# Changing a nanobody at the strand edge of BH2595

A methionine sits on a helix of BH2595, a protein from Bacillaceae, offering a greasy patch among lysines. Beside it, a short loop leads into a strand. The starting nanobody lays its third binding loop, CDR3, along that strand's edge, pairing backbone with backbone while its side chains reach toward the helix.

Target sequence: MDLDLVWTDFLRELRSQDKIENLSSRTYSGFPFLYVKTPLSRNELEHLLKEAAGLVMKGKQLHADLVYVRTSAQTYVYRVRFYVPLRKMFCCGNGCIDCIRFST

Starting nanobody: EVQLVESGGGVVQPGGSLRLSCAASGFTISNSDLYWYRQAAGIERELIASILISGSTYYVDSVKGRFTISRDNSENTMYLQMNSLRAEDTGLYYCASLYFYYDDDRLRIHLYWGQGTLVTVSS

Co-folded model of the target and the binder:
């Protein structure tokens, strides 16, 4: 699983959207922050964010967190993280998706 | 605990039908995009059908017209009706759920997988 590729694909999906005027990201204290300049409402933008995240996550063993931080001058700021949910090192016998046998 | 459990796999003859079920626990499928994948021997897992929260569906060309994905939110269960089965449909069938929920201002997106149910189409 290449999380840098997932991140790159996520940004590419967002940049393809007509209504996104500017898109950048920066990392602070180990967390990527996404800056999106757009005339869209927060609800409309979050719909696009969900769709883009879902597309790049499909077929992979991933979770994601997207946290709204603020909006200033039509620029929305989100903290965005994609991660592998490897909470269990050993299979619990229930066939949970996060069992070690799915980590290969 | 979050769990997806597939059932309904088995051995059928070509032209036969099976109905797969995917029962979810620990979360509600009403807030999920849902998927069926299959994996034939020696091949990577392939997406074959999806049903989004909106109700929109997708099918890969090889199953279109033969397979129908559906969901029953009241039973927290997704289904795959498979008709006109062919030998090339043989494989391990997985359900997956892309679950969306808010925790305050945090949008969480979790992709859950089942263990798989085996479908064998042979004479």
């Amino acid at each position: 699983m290449d999380l840098d590729l997932v991140w790159t694909d996520f940004l590419r999906e967002l940049r393809s959207q007509d209504k996104i005027e500017n898109l950048s990201s920066r990392t602070y204290s180990g967390f990527p922050f996404l800056y999106v300049k757009t005339p869209l409402s927060r609800n409309e933008l979050e719909h696009l964010l969900k769709e883009a995240a879902g597309l790049v996550m499909k077929g992979k063993q991933l979770h994601a967190d997207l946290v709204y931080v603020r909006t200033s001058a039509q620029t929305y700021v989100y903290r965005v993280r994609f991660y592998v949910p490897l909470r269990k090192m050993f299979c619990c016998g229930n066939g949970c998706i996060d069992c070690i046998r799915f980590s290969t | 605990e979050v769990q997806l459990v597939e059932s309904g796999g088995g051995v059928v003859q070509p032209g036969g039908s099976l109905r797969l079920s995917c029962a979810a626990s620990g979360f509600t499928i009403s807030n999920s995009d849902l998927y069926w994948y299959r994996q034939a021997a020696g091949i990577e897992r392939e997406l074959i059908a999806s049903i989004l929260i909106s109700g929109s569906t997708y099918y890969v060309d090889s199953v279109k017209g033969r397979f129908t994905i559906s969901r029953d939110n009241s039973e927290n269960t997704m289904y795959l009706q498979m008709n006109s089965l062919r030998a090339e449909d043989t494989g391990l069938y997985y359900c997956a759920s892309l679950y969306f929920y808010y925790d305050d201002d945090r949008l969480r997106i979790h992709l859950y997988w089942g263990q798989g149910t085996l479908v064998t189409v042979s004479s």

None of these binders has been made or assayed, so structures and outcomes alike are computed. Residues are numbered sequentially along each chain, not by an antibody scheme. Each mutant is built on the running best and compared with it, and its changes carry forward only if it takes over that role.

## I109F

Q: The binder's Ile109 rests against target Met57, Ala64 and Leu66, with a backbone hydrogen bond to Ala64. What does phenylalanine do here?

A: The mutant is predicted to bind worse. No reliable pose emerges, so crowding by the larger ring is only a guess.

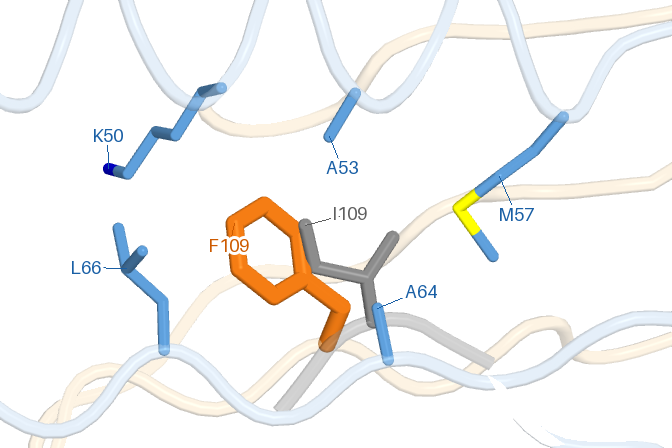
I109F, with the old side chain in gray, the new one in orange, and target residues including Met57, Ala64 and Leu66 in blue. The close-ups each come from a single predicted structure, whose polar contacts are dashed; the text goes by what most predictions agree on, which may be fewer bonds.

## Y112F

Q: The binder's Tyr112 only grazes target His63 and Ile97. What happens without its hydroxyl?

A: Predicted binding is weaker. The mutant's placement is uncertain, and the tyrosine's faint contacts do not explain the loss.

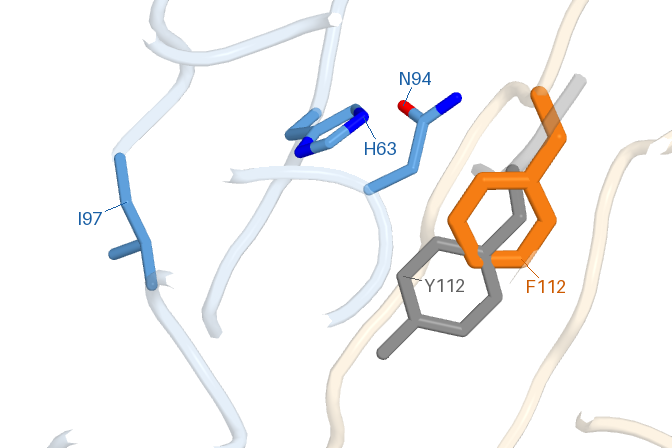
Y112F beside target His63, Asn94 and Ile97.

## F100M

Q: The binder's Phe100 lies against target Lys50. How does methionine compare?

A: The calculation disfavors it and yields no trustworthy pose. A flat ring may cover the lysine's hydrocarbon stem better than a flexible chain does.

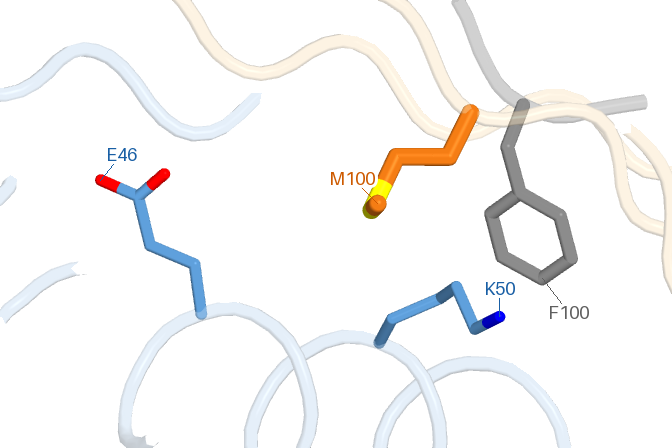
F100M near target Glu46 and Lys50.

## L98W

Q: The binder's Leu98 meets the target helix at Gly54 and Met57. What if it becomes tryptophan?

A: This is computed to be strongly unfavorable. There is no dependable structure to inspect, but glycine lets a partner come very close, perhaps leaving too little room for tryptophan.

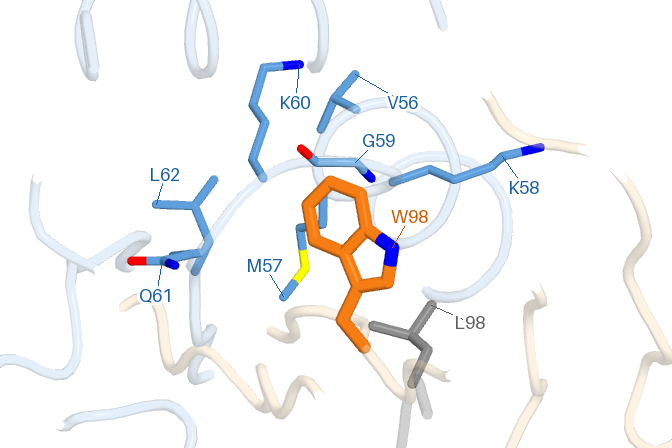
L98W laid onto the earlier design's pose, with the target stretch from Val56 to Leu62.

## R106W

Q: The binder's Arg106 touches target Val67 and forms a salt bridge with Asp65, but also lies near the target's positive Arg79. How does tryptophan fare?

A: It is predicted to bind worse. The pose is unresolved, but giving up the salt bridge plausibly costs more than relieving the repulsion gains.

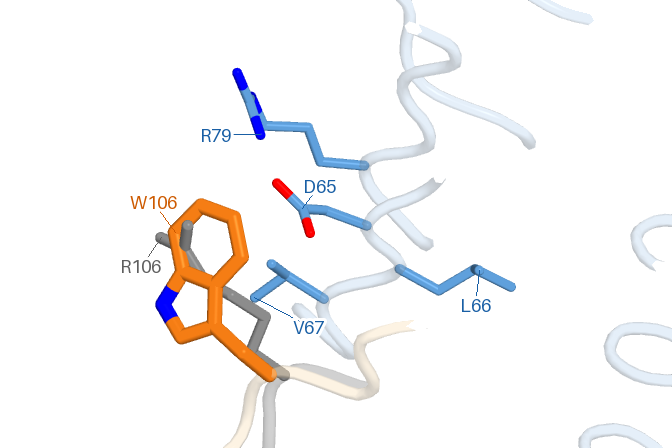
R106W with target Asp65, Leu66, Val67 and Arg79.

## L111F

Q: The binder's Leu111 contacts target Met57 and pairs its backbone with Leu62. What does phenylalanine make of this spot?

A: Predicted binding is much stronger, and L111F becomes the running best. Phe111 keeps the backbone bond and now lies against target Lys58, Gly59 and Lys60 instead of Met57. The ring probably fits this loop well enough to outweigh a lost hydrogen bond between binder Trp113 and the Lys60 backbone.

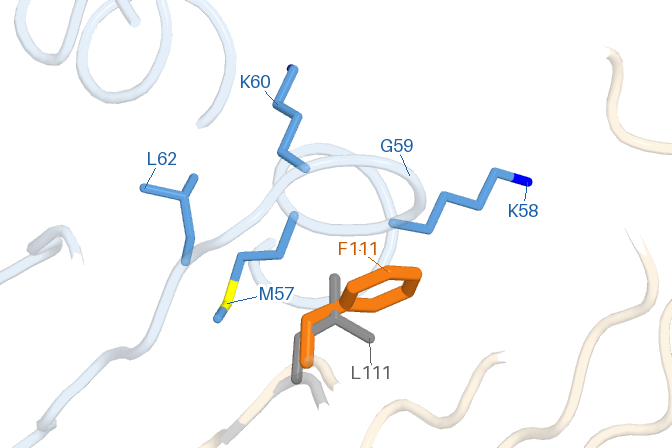
L111F among target Met57, Lys58, Gly59, Lys60 and Leu62.

## L107Y

Q: The binder's Leu107 touches target Lys50 and Leu66, pairing backbones with the latter. What follows from a tyrosine?

A: The change is computed to be unfavorable. Tyr107 retains the backbone bond and the Lys50 contact but no longer nestles against Leu66, and binder Tyr102 loses its hydrogen bond to target Glu46. The ring may fit poorly between helix and strand.

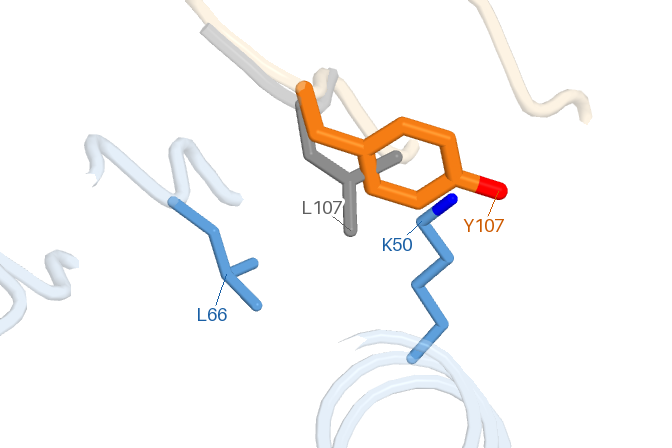
L107Y with target Lys50 and Leu66.

## D105E/I109M

Q: The binder's Asp105 forms a salt bridge with target Arg42, while its Ile109 sits against target Met57 and Leu66. What if both side chains grow longer?

A: The pair is disfavored by the calculation. Glu105 keeps the bridge, and Met109 leaves Leu66 to touch target Lys50, Ala53 and Met57. Binder Arg106 also loses its bridge to target Asp65. A looser hold on the strand may be responsible, though neither change can be singled out.

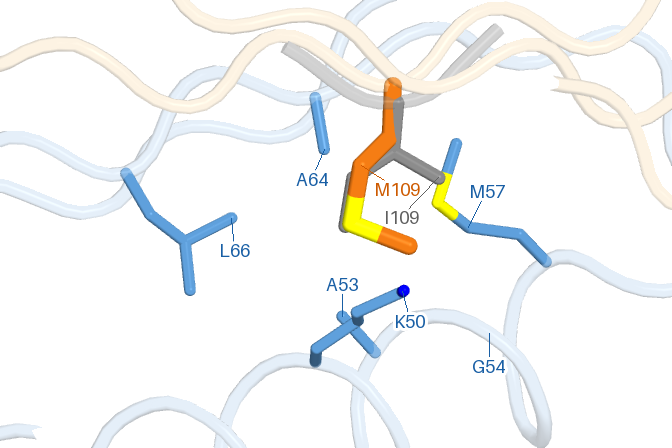
I109M with target residues including Lys50, Ala53, Met57 and Leu66.

## Y35E

Q: In the binder's CDR1, Tyr35 leans on target Lys58. How does a negatively charged glutamate compare?

A: The mutant is predicted to bind worse. Glu35 does form a salt bridge with Lys58, and binder Trp113 gains contact with target Gln61, but binder Tyr37 loses its hydrogen bond to the target's Gly59 backbone. The new charge pair may not repay the loss of that bond and the ring.

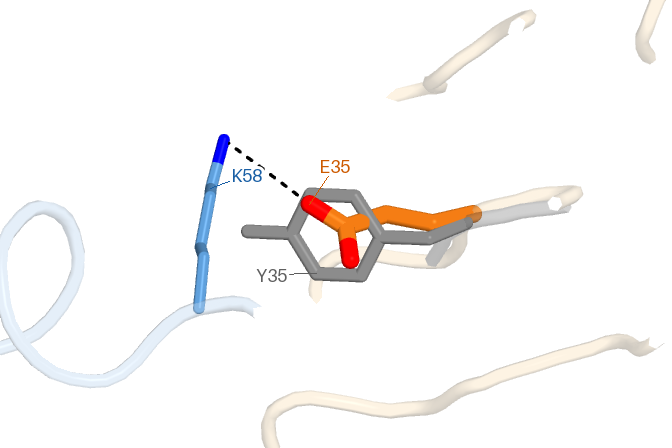
Y35E next to target Lys58.

## I109L

Q: The binder's Ile109 touches target Met57 and Leu66. What happens with leucine, the same size but branched differently?

A: Predicted binding weakens. Like methionine, leucine keeps Met57 and trades Leu66 for target Lys50 and Ala53. The binder also loses Tyr37's bond to Gly59, Arg106's bridge to Asp65 and Phe111's contact with Lys60. Isoleucine branches next to the backbone, which suits a strand and may help seat the whole loop.

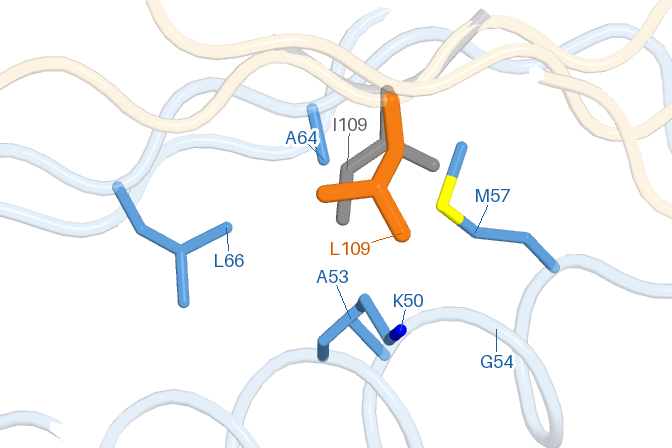
I109L with target residues including Lys50, Ala53, Met57 and Leu66.

## H110F

Q: The binder's His110 rests on target His63. What comes of a phenylalanine there?

A: The calculation favors it, so H110F joins L111F in the running best. Phe110 stays on His63, where a larger, less polar ring may pack better. Farther along, binder Asp105 gains contact and a backbone hydrogen bond with target Tyr68, extending the strand pairing, while binder Tyr102 loses its bond to target Glu46.

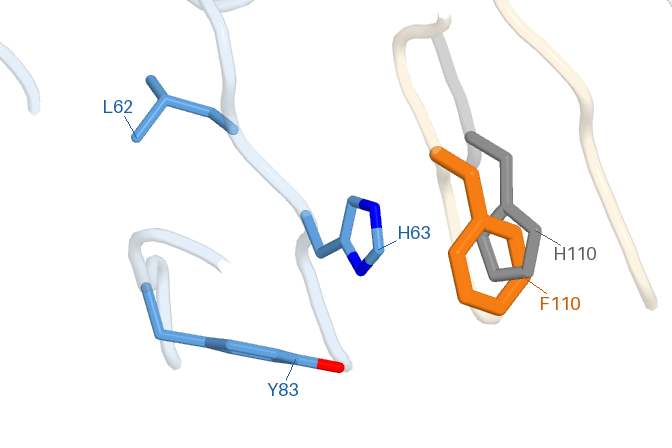
H110F with target Leu62, His63 and Tyr83.

## Y102W/L107V

Q: The binder's Tyr102 now only brushes target Lys50, while its Leu107 presses against that lysine. What if the first grows and the second shrinks?

A: Together they are computed to be unfavorable. Binder Trp102 and Ile109 both gain contact with Lys50, but Val107 keeps only its backbone bond to target Leu66. Valine may be too short, although its effect cannot be separated from the tryptophan's.

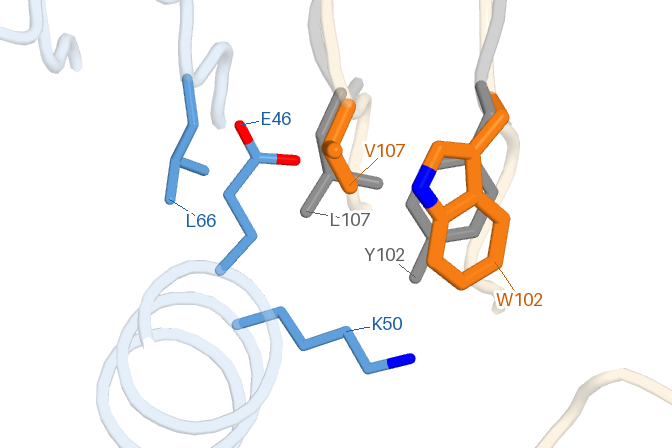
Y102W/L107V with target Glu46, Lys50 and Leu66.

## R108V

Q: In the running best, the binder's Arg108 just skims target Ala64, Asp65 and Tyr83. How does valine do?

A: Predicted binding is far weaker. Val108 makes little contact either, and the binder shifts, gaining hydrogen bonds from its Tyr102 to target Glu46 and from its Tyr112 to target His63. The contacts offer no clear explanation, though arginine's charge near Asp65 may help position the loop.

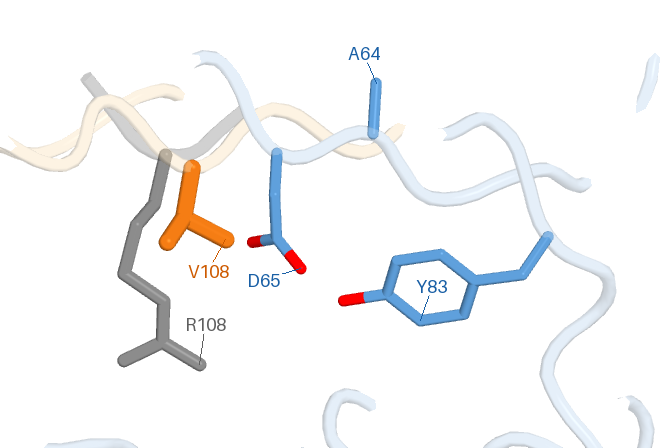
R108V near target Ala64, Asp65 and Tyr83.

## I109E

Q: The binder's Ile109 lies against target Met57 and Leu66. What is the effect of glutamate?

A: The calculation strongly disfavors it. No convincing pose results, probably because burying a charge among these hydrophobic residues is costly.

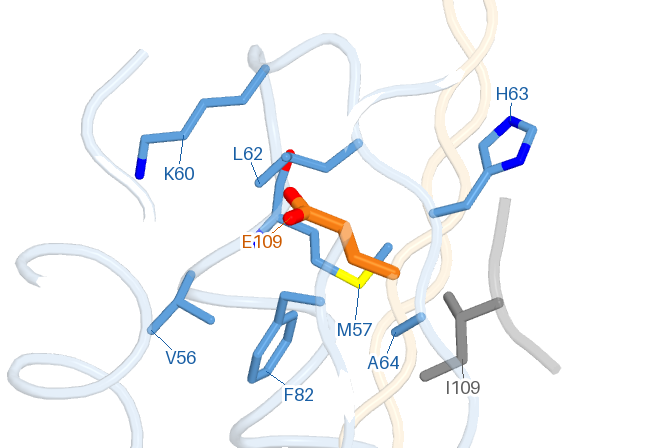
I109E laid onto the earlier design's pose, with target residues including Met57, Leu62, Ala64 and Phe82.

## F100Y/R106Q

Q: The binder's Phe100 covers target Lys50, and its Arg106 contacts target Val67 and bridges to Asp65. What if one gains a hydroxyl and the other becomes neutral glutamine?

A: This mutant is predicted to bind worse. Tyr100 still meets Lys50, while Gln106 keeps Val67 but lets go of Asp65. The missing salt bridge is a likely cause, consistent with R106W, though the hydroxyl could contribute.

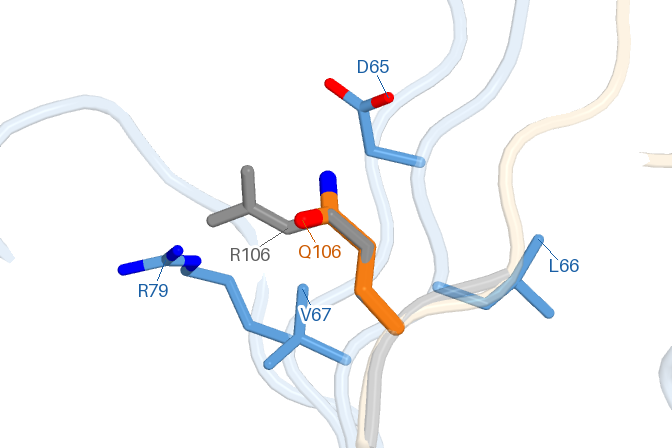
R106Q with target Asp65, Leu66, Val67 and Arg79.

## F100D

Q: The binder's Phe100 meets target Lys50 with a ring. What if it offers aspartate's negative charge instead?

A: The change is computed to be highly unfavorable. Asp100 forms a salt bridge with Lys50, and binder Tyr102 and Trp113 regain their hydrogen bonds, but binder Asp105 no longer packs against target Tyr68. As with methionine, losing the aromatic surface seems to matter most.

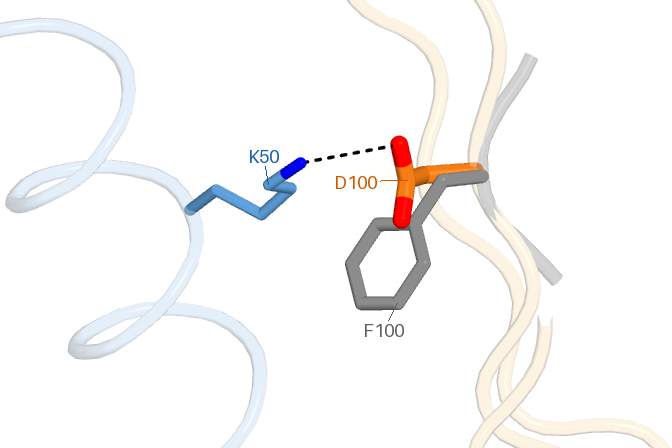
F100D beside target Lys50.

## Y102E/D104P

Q: The binder's Tyr102 scarcely reaches target Lys50, and its Asp104 has no lasting target contact. What do glutamate and proline bring?

A: The mutant is predicted to bind better, and both changes enter the running best. Glu102 forms a salt bridge with Lys50 while binder Phe100 stays in place. Pro104 makes no steady contact but may stiffen the loop. Either change, or both, could account for the gain.

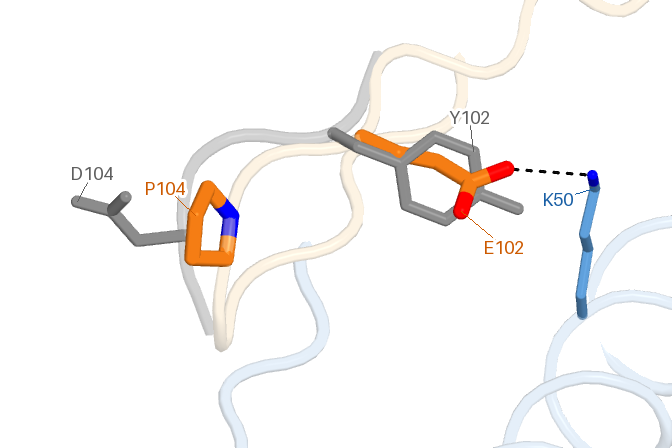
Y102E/D104P with target Lys50.

## F110Y

Q: The binder's Phe110 sits on target His63. Does adding a hydroxyl matter?

A: Predicted binding is about the same, and the running best keeps phenylalanine. Tyr110 also rests on His63, suggesting that the ring does the work.

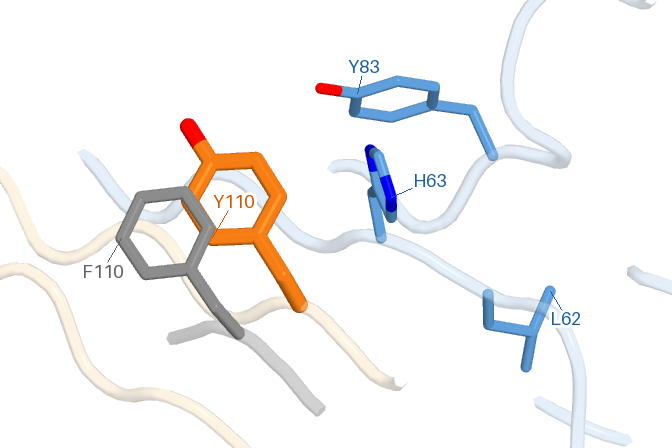
F110Y with target Leu62, His63 and Tyr83.

## L98W/F110L

Q: The binder's Leu98 touches target Gly54 and Met57, and its Phe110 touches target His63. What happens with tryptophan at the first and leucine at the second?

A: The combination is predicted to bind far worse, and its pose cannot be trusted. L98W alone is strongly disfavored in the starting design, so it may explain this result too. The effect of F110L remains unknown.

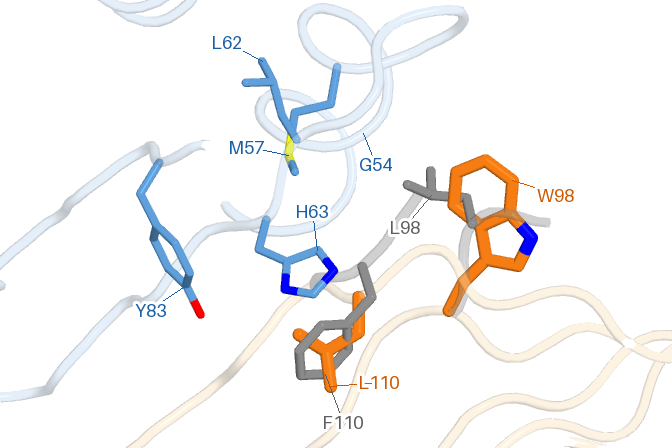
L98W/F110L with target residues including Gly54, Met57 and His63.

## Y102E/D104P/H110F/L111F together

The best design overall carries these four CDR3 changes and is predicted to bind far better than the start, with a confidently modelled interface.

Final nanobody: EVQLVESGGGVVQPGGSLRLSCAASGFTISNSDLYWYRQAAGIERELIASILISGSTYYVDSVKGRFTISRDNSENTMYLQMNSLRAEDTGLYYCASLYFYEDPDRLRIFFYWGQGTLVTVSS

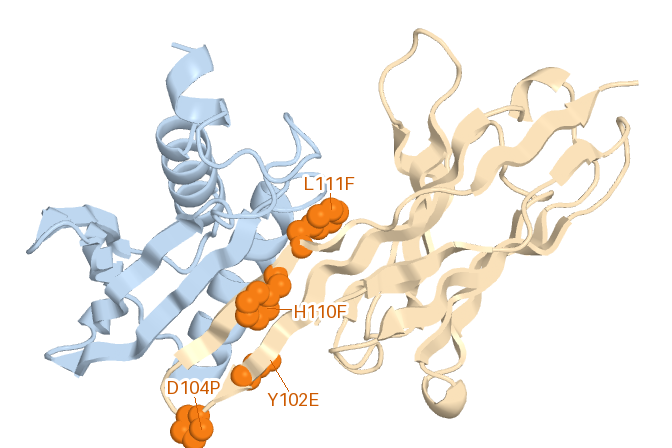
The whole final complex, with the target in pale blue, the binder in pale orange and the side chains that differ from the start as orange spheres.

## What this target wants

The predictions favor a CDR3 that extends the target's sheet, with binder residues 105, 107, 109 and 111 pairing backbones with target Tyr68, Leu66, Ala64 and Leu62. Toward the helix, they favor aliphatic side chains of particular shapes: leucine at 98 and 107, and isoleucine at 109.

Aromatic rings are preferred at binder position 100 against target Lys50, at 110 against His63, and at 111 against the loop around Gly59. Phenylalanine serves at each, and tyrosine does about as well at 110. Around this core, binder Glu102, Asp105 and Arg106 pair with target Lys50, Arg42 and Asp65, although Glu102's benefit is seen only together with Pro104.

The calculations argue against bulk at binder position 98, charge at 109, and trading the ring at 35 or 100 for a salt bridge. They also favor keeping the binder's Arg108 and Tyr112, however lightly those residues seem to touch the target.